This case study concerns a phosphoribosyltransferase domain-containing protein from Actinomycetota and a 66-residue minibinder designed against it.

Target sequence: MTESPHIDVLGTIWHTDRHERTPLGRLVEAAKDCDDSTARTRIVDEIHAWVASGGLLVEPDAIVVGIPSSPDRPNHLVSAVARAVAAANGSAPVDAVVRRRATVRLRDLDSSERPAVVRAADYEVVEEVEGRHVVLVDDVVLSGTTLSHVADLLLAAGAASVQPIAIARSRRS

Starting binder, the first baseline: MSVTARRDGATVRARKTGEDVYFVEVTDADGRRYSFFQRAENLEFEVPVQVADSEPLIREVLRRLQ

This is the structural model for those sequences.
């Protein structure tokens, strides 16, 4: 099994030697599962601080692209984070990638099953990316399968590079 | 297979992840990290500005992975 790419994250969902959520994990749960706008705002503030401190390096003039949510469930957290990251360049995110189909959730699958399900989600690049550096944003990363797949699509469409980031890493599979 | 090289306090680690595509991790001399997928057909590519100082080392590492 080849090594998974290291995805830059703000933190982890769970403490490594406990079954307790971290403070970031509790904010992410509230923002995703409860659509809690206060939690979402706090996460955005954390993203701004991460960029301001130099902990997250954002490529100048990069286009910032959020991983699209499933068609049957909007994701306000990814778009809020993408806006915060794009603000580092004085810009707004570009909706360069769409997702056409709903699938079972990746967290419910064995790691060997995830690539096929990600392909079934039918992600497509729908904006011009030739020669561009892309910052690709997701909210929670488990194995990086979604980020790697969408990065491959962007590169195949002509992007020069793709920097994957997420808010938080979940448990390792 | 991954390749790691170090020069002037900076470290570059990379591996091939597809045809002409590499995942690259750069840690600069100040400890700041930048990780990205790089398209590099025939080693013709332009690195992100954030890692421009490490471009020669990145090129060396990617050449070893071909």
């Amino acid at each position: 099994m080849t090594e998974s790419p290291h995805i830059d994250v703000l933190g982890t969902i769970w403490h490594t030697d406990r079954h307790e959520r971290t403070p970031l994990g509790r904010l992410v749960e509230a923002a995703k599962d409860c659509d809690d706008s206060t939690a979402r705002t706090r996460i955005v503030d954390e993203i701004h601080a991460w960029v301001a401190s130099g902990g997250l390096l954002v490529e100048p003039d990069a286009i910032v692209v959020g991983i699209p949510s499933s068609p049957d469930r909007p994701n306000h957290l990814v778009s809020a984070v993408a806006r915060a990251v794009a603000a580092a360049n004085g810009s707004a995110p570009v909706d360069a990638v769409v997702r056409r189909r709903a699938t079972v959730r990746l967290r419910d699958l064995d790691s060997s099953e995830r690539p096929a399900v990600v392909r079934a989600a039918d992600y497509e690049v729908v904006e011009e990316v030739e020669g561009r550096h892309v910052v690709l944003v997701d909210d929670v990363v488990l194995s990086g399968t979604t980020l790697s797949h969408v990065a491959d699509l962007l590169l195949a469409a002509g992007a020069a590079s793709v920097q994957p980031i997420a808010i938080a890493r979940s448990r390792r599979s | 297979m991954s390749v790691t090289a170090r020069r002037d306090g900076a470290t570059v680690r990379a591996r091939k992840t597809g045809e002409d595509v590499y995942f690259v991790e750069v840690t600069d001399a100040d400890g700041r990290r930048y990780s990205f997928f790089q398209r590099a057909e025939n080693l013709e590519f332009e690195v992100p500005v954030q890692v421009a100082d490490s471009e020669p080392l990145i090129r060396e590492v990617l050449r070893r992975l071909q």

Every structure and every binding effect described here is computed from structure-based predictions; none has been measured.

### R32M

The first variant replaces the arginine at binder position 32, on strand 4, with methionine. One would expect the R32M variant, compared with the baseline, to bind the target much more weakly. In the baseline, R32 lies against L57 in a target loop, and M32 still does. Nearby, the side chain of binder R39 exchanges a hydrogen bond to the backbone of target L155 for one to the backbone of G158. The contact with L57 survives, so it cannot explain the result; the loss of arginine's positive charge may contribute. The baseline is kept unchanged.

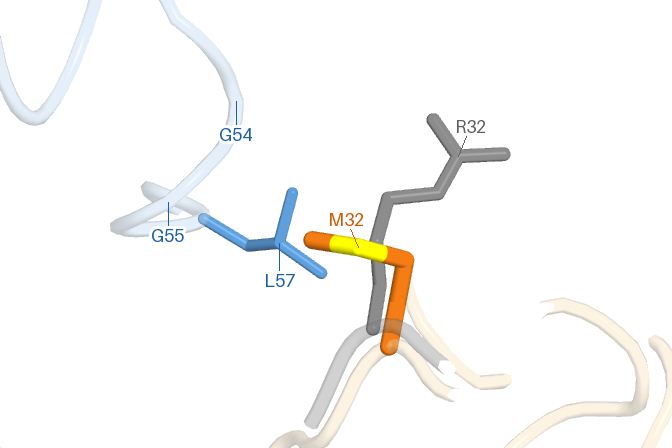
Close-up of R32M beside target residues G54, G55 and L57, with the old side chain in gray, the new one in orange and the target's residues in blue. Only one of the repeated predictions is pictured each time, with dashes for its possible hydrogen bonds; the text follows the consensus of the predictions, so the two can differ.

### Q50Y

This mutation puts tyrosine in place of glutamine at position 50, in the binder's loop that runs along target residues L57 to P60. The annotation for Q50Y reads: probably a much worse binder, by prediction. Q50 packs against L57, V58 and P60, its side chain hydrogen-bonds to the backbone of V58, and its own backbone hydrogen-bonds to E59. Y50 still packs on this loop, but both hydrogen bonds disappear and a new one to Q163 forms instead. A likely reason is that the bulkier aromatic ring cannot replace the amide's bond to V58. Q50 stays in the baseline.

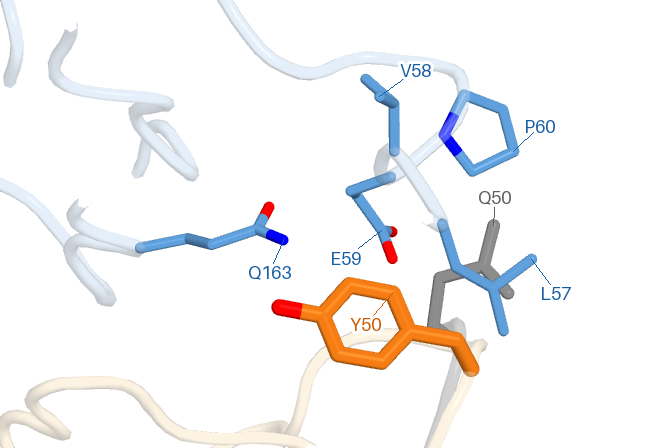
Close-up of Q50Y, with target residues L57, V58, E59, P60 and Q163.

### R39F

R39 sits on strand 4, facing the target loop G158 to A160 and the end of the helix at L155. Here it becomes phenylalanine. Relative to the baseline, R39F is predicted to make the binder a much poorer binder of the target. The arginine side chain hydrogen-bonds to the backbone of L155, while the backbones of R39 and A160 pair with each other. For F39 the model yields no placement reliable enough to read contacts from. Phenylalanine can neither carry the charge nor make the side chain's hydrogen bond, which probably matters. The baseline keeps R39.

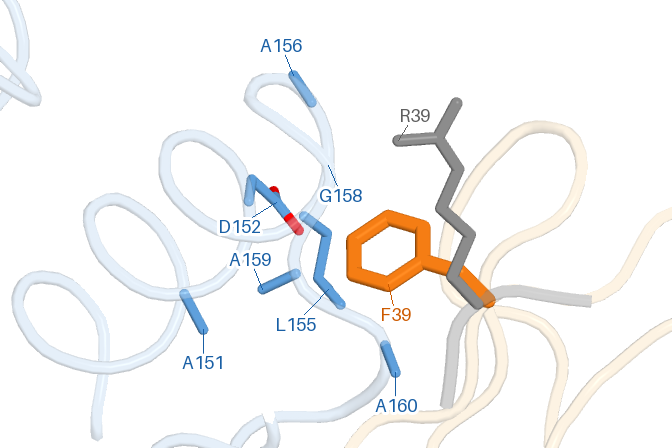
Close-up of R39F, the variant laid onto the earlier design's pose, with target residues A151, D152, L155, A156, G158, A159 and A160.

### R39L

The same position now receives leucine, which is aliphatic and smaller than phenylalanine. When R39L is introduced into the baseline, predicted binding to the target is greatly weakened. This time the pose can be read: L39 keeps the backbone-to-backbone hydrogen bond with target A160 but loses the side-chain bond to the backbone of L155. Backbone pairing alone therefore seems insufficient, and the polar, charged end of the arginine appears to be what is missed. The mutation is not carried forward.

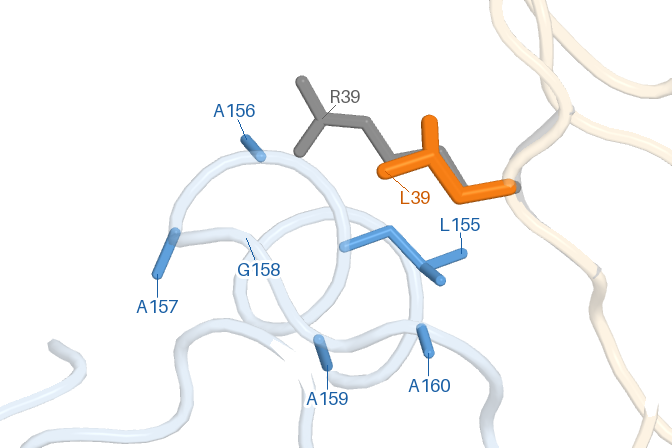
Close-up of R39L, with target residues L155, A156, A157, G158, A159 and A160.

### E46R

E46 lies in a binder loop at the edge of the interface, only just within reach of target residues H133 and A160. The mutation to arginine reverses its charge. As far as binding the target goes, E46R is predicted to be neutral. R46 reaches further than the glutamate did: it packs on H133, hydrogen-bonds to it, and hydrogen-bonds to the backbone of G131. Elsewhere, R32 loses its packing on L57, F36 on Q163 and F37 on L155, although F37 itself is unchanged. The new contacts may simply be offset by those losses. With no predicted gain, E46 is retained.

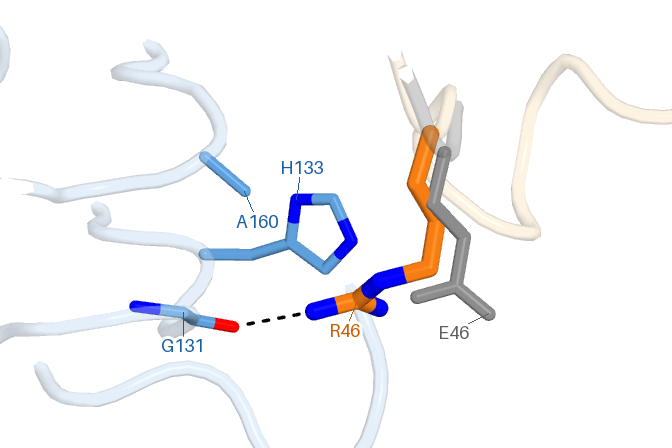
Close-up of E46R, with target residues G131, H133 and A160.

### R15Q

R15, on strand 2, faces the target's N-terminal loop. Glutamine replaces it, removing a positive charge while keeping a polar side chain. Against the baseline, the R15Q variant is predicted to tie on affinity. The side chain of R15 hydrogen-bonds to the backbone of target E3, and Q15 makes the same bond. Some packing by F36 and F37 on the target is lost, while Q50 gains packing on E59. Preservation of the bond to E3 is a reasonable explanation for the small effect. The baseline remains as it was.

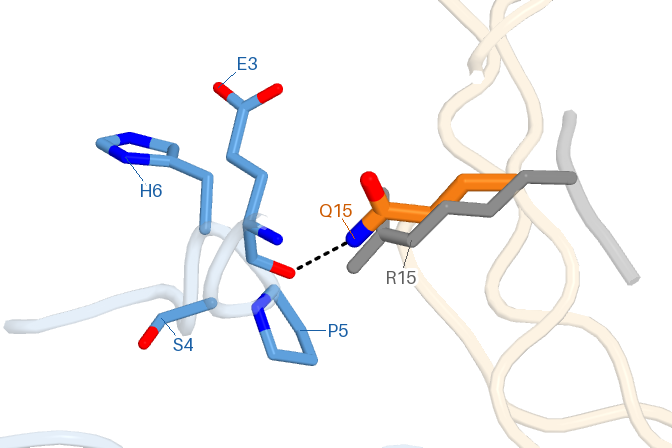
Close-up of R15Q, with target residues E3, S4, P5 and H6.

### V21P

V21 is a strand 3 residue whose side chain packs on L155 of the target helix. Here it is exchanged for proline. One would expect the V21P variant, compared with the baseline, to bind the target about as tightly. P21 still packs on L155 and also touches D152, while R39 gains a salt bridge with D152. Against this, R32 loses its contact with L57 and F37 its contact with L155. Proline is another compact, nonpolar side chain, which may be why the exchange is tolerated. V21 stays in place.

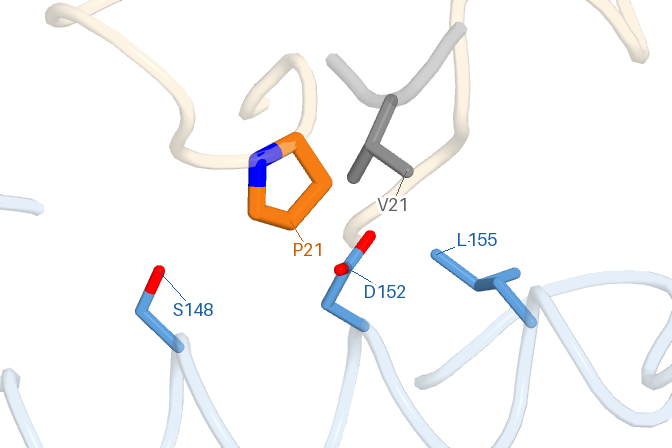
Close-up of V21P, the old binder laid onto the new pose, with target residues S148, D152 and L155.

### R39Q

Position 39 is now tested with glutamine, which is polar and can hydrogen-bond but has no charge and is shorter than arginine. Annotation for R39Q: probably a much worse binder, by prediction. Q39 comes near L155, A159 and A160 but makes no substantial contact with them, and both of the arginine's hydrogen bonds are gone, including the backbone pairing with A160. Polarity alone does not appear to be enough here; the length and charge of arginine probably both count. The baseline still carries R39.

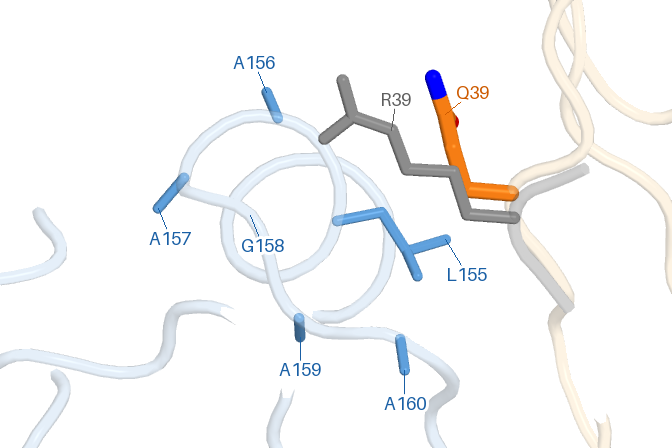
Close-up of R39Q, with target residues L155, A156, A157, G158, A159 and A160.

### F37M

F37, on strand 4, occupies a largely nonpolar patch formed by target residues P5, S148, A151, L155, V162 and P164. Methionine takes its place. Relative to the baseline, F37M is predicted to make the binder a poorer binder of the target. The backbone-to-backbone hydrogen bond with V162 persists, but of the six packing contacts only the one with L155 remains. Neighboring F23 also loses its contact with P164. Methionine is nonpolar too, so the likely deficit is the broad aromatic surface. F37 is retained.

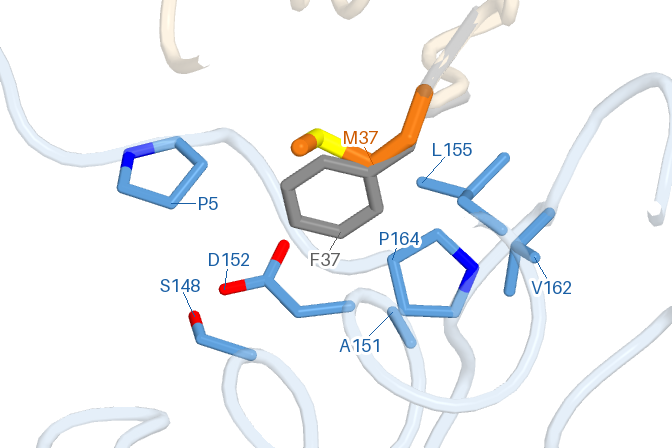
Close-up of F37M, with target residues P5, S148, A151, D152, L155, V162 and P164.

### S35G

S35, also on strand 4, sits close to target residues H6, D8, Q163 and P164 without a substantial contact to any of them. The mutation to glycine removes its side chain altogether. When S35G is introduced into the baseline, predicted binding to the target is greatly weakened. The contacts at position 35 hardly differ, and the one change elsewhere is a gain, V49 packing on E59. The interface thus offers no explanation. Glycine is more flexible than serine, and a less settled strand is one possibility. The baseline keeps S35.

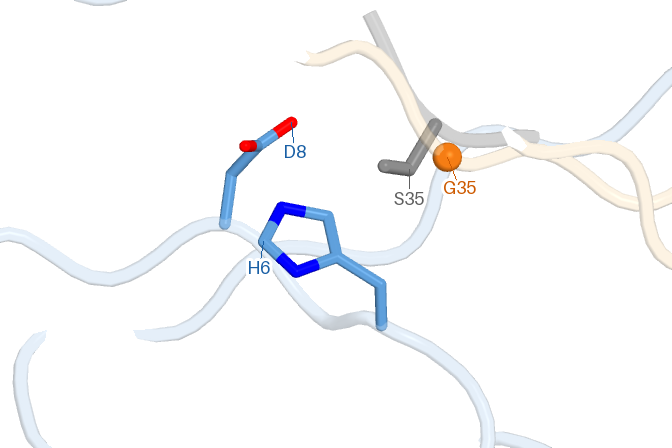
Close-up of S35G, with target residues H6 and D8.

### Q50E

Back in the loop facing L57 to P60, glutamine 50 becomes glutamate, nearly the same in shape but negatively charged. As far as binding the target goes, Q50E is predicted to be strongly detrimental. E50 still packs on L57, V58 and P60, and its backbone still hydrogen-bonds to E59. What disappears is the side chain's hydrogen bond to the backbone of V58. As with tyrosine at this position, loss of that bond is the probable reason. The mutation is dropped.

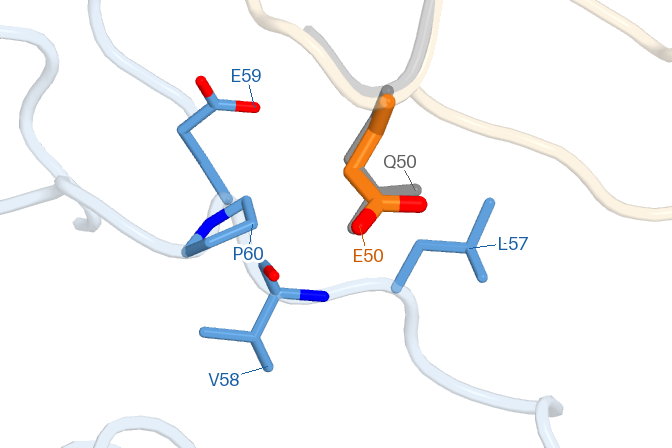
Close-up of Q50E, with target residues L57, V58, E59 and P60.

### P48N

P48, in the same binder loop, packs against target residues E59 and H133. Asparagine replaces it. Against the baseline, the P48N variant is predicted to lose heavily on affinity. Yet N48 keeps both packing contacts and adds hydrogen bonds to H133 and S161. Around it, R32 loses L57, Q50 loses P60, and R39 switches its side-chain bond from the backbone of L155 to that of G158. These shifts are modest, and the contacts do not clearly account for so large an effect. P48 remains in the baseline.

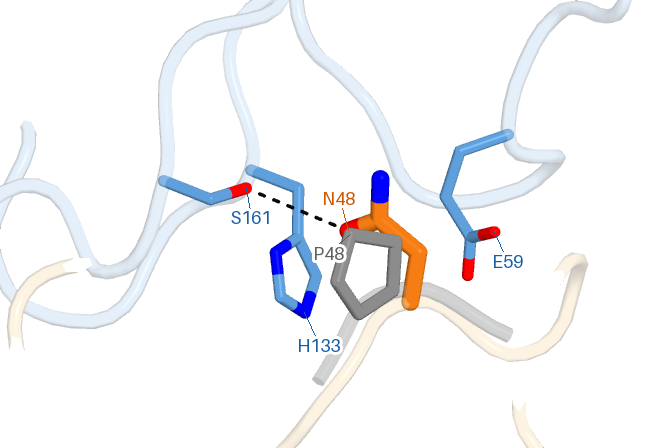
Close-up of P48N, with target residues E59, H133 and S161.

### R39Y

Tyrosine is the next residue placed at position 39, combining an aromatic ring with a hydroxyl group. One would expect the R39Y variant, compared with the baseline, to bind the target much more weakly. Y39 only grazes L155, A159 and A160, and neither hydrogen bond of the arginine survives. F37 also loses its contact with L155. Phenylalanine, leucine, glutamine and tyrosine all lack a positive charge, the simplest feature that could explain their shared result. R39 is kept.

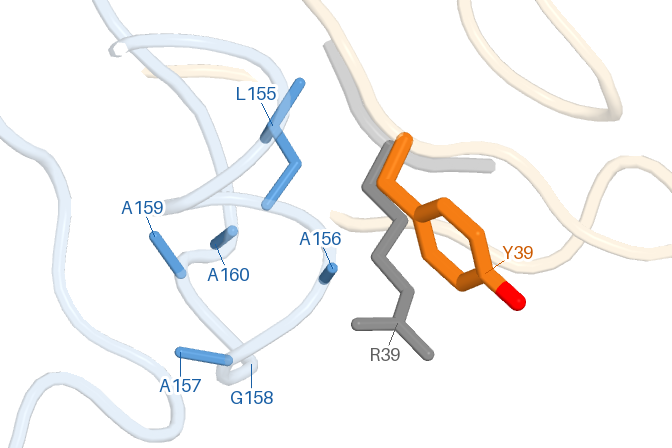
Close-up of R39Y, with target residues L155, A156, A157, G158, A159 and A160.

### S35N

Position 35 is revisited, this time with asparagine, which is larger than serine and ends in an amide. Annotation for S35N: probably a better binder, by prediction. Where S35 made no substantial contact, the side chain of N35 hydrogen-bonds to the backbone of target H6. V49 also gains packing on E59, while R39 loses its side-chain bond to the backbone of L155. The new bond to H6 is the likely source of the benefit. S35N is carried forward, and the baseline now has N35.

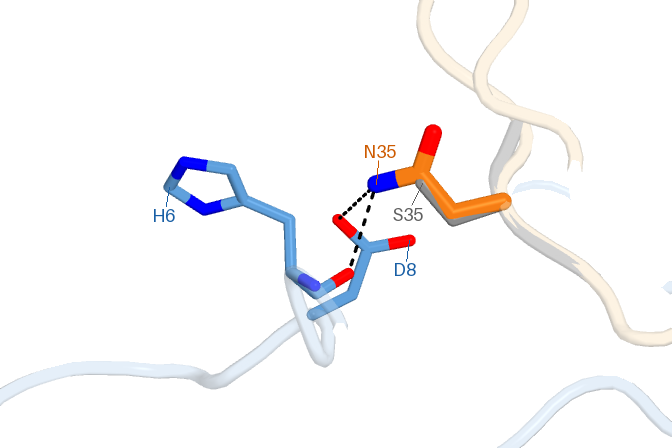
Close-up of S35N, with target residues H6 and D8.

### V49H

V49 lies in the binder loop beside E59. In the new baseline its backbone hydrogen-bonds to E59 and its side chain packs there too. Histidine is now substituted. Relative to the baseline, V49H is predicted to make the binder an equivalent binder of the target. The backbone hydrogen bond to E59 remains, and the side chain's packing moves from E59 to P60. Since the backbone makes the constant contact, the identity of this side chain may matter little. V49 is retained.

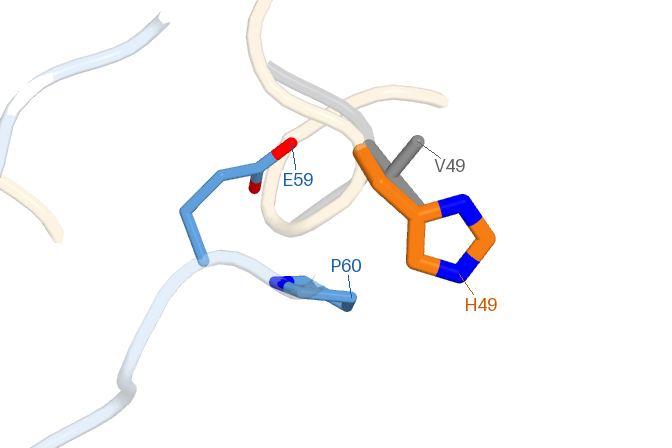
Close-up of V49H, with target residues E59 and P60.

### F37W

Position 37 returns with tryptophan, a larger aromatic residue than phenylalanine. When F37W is introduced into the baseline, predicted binding to the target is improved. W37 packs on the same six residues, P5, S148, A151, L155, V162 and P164, and keeps the backbone-to-backbone hydrogen bond with V162. The list of contacts is therefore unchanged and does not itself explain the gain; the larger aromatic surface probably does. F37W joins S35N in the baseline.

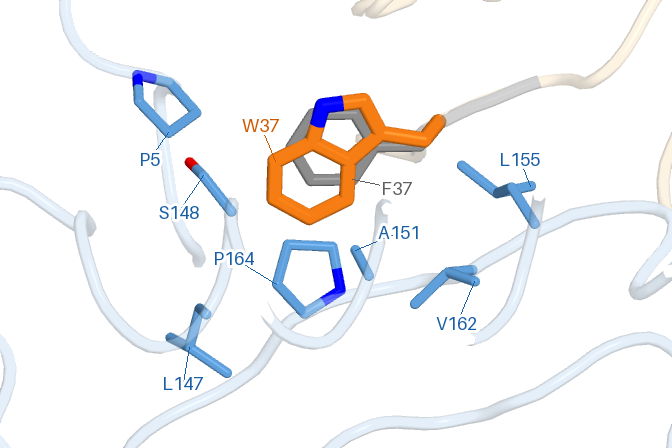
Close-up of F37W, with target residues P5, L147, S148, A151, L155, V162 and P164.

### F23H

F23, on strand 3, packs on target residues P5, H6 and P164. The mutation to histidine gives a smaller, more polar ring. As far as binding the target goes, F23H is predicted to be strongly detrimental. H23 keeps its packing on H6 and hydrogen-bonds to the backbone there, but the contacts with both prolines are lost. The salt bridges from R15 to E3 and from R33 to D8 also vanish, and N35 trades its bond to the backbone of H6 for one to D8. Loss of nonpolar aromatic packing is a likely cause. F23 stays.

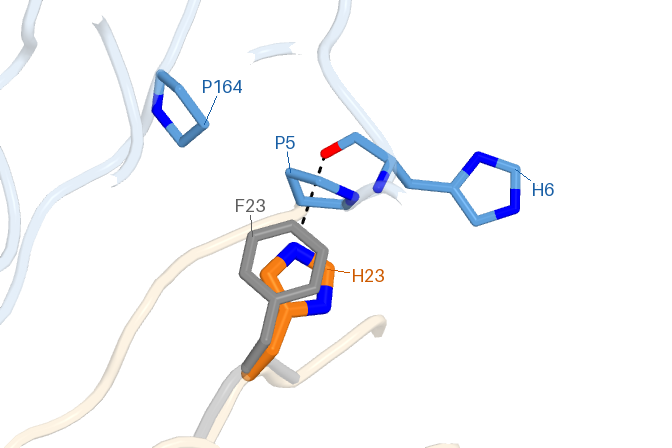
Close-up of F23H, with target residues P5, H6 and P164.

### The resulting design

The best design overall is the starting binder with S35N + F37W. It is predicted to bind the target far more tightly than the starting binder does, and its modelled interface is a confident one.

Final binder: MSVTARRDGATVRARKTGEDVYFVEVTDADGRRYNFWQRAENLEFEVPVQVADSEPLIREVLRRLQ

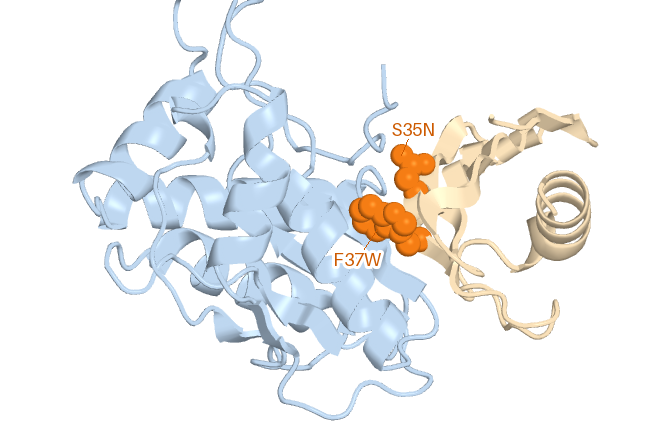
The whole final complex, with the target in pale blue, the binder in pale orange and the side chains that differ from the start, N35 and W37, as orange spheres.

### What this target wants from a binder

The predictions favor a strand that lays large aromatic side chains over the target's nonpolar patch. Position 37 is the center of this: tryptophan is preferred to phenylalanine, and phenylalanine to methionine, against P5, S148, A151, L155, V162 and P164. Position 23 should likewise stay aromatic and nonpolar, since histidine gives up the contacts with P5 and P164.

Around that patch, the target offers backbone groups that want specific polar partners. Position 39 calls for arginine beside L155 and the G158 to A160 loop; every uncharged replacement tried is predicted to be far worse. Position 50 calls for glutamine, whose side chain bonds to the backbone of V58, a bond that neither tyrosine nor glutamate keeps. Position 35 favors asparagine, which can reach the backbone of H6, and disfavors glycine.

R32 and P48 are also best left alone, though the contacts do not say clearly why. Positions 15, 21, 46 and 49 appear more forgiving: the single mutation tried at each is predicted to be neutral, which says nothing certain about other residues there.

What to avoid, then, is trimming the aromatic residues, removing the charge at position 39, or judging a mutation by its new contacts alone. P48N gains hydrogen bonds and is still predicted to bind much more weakly.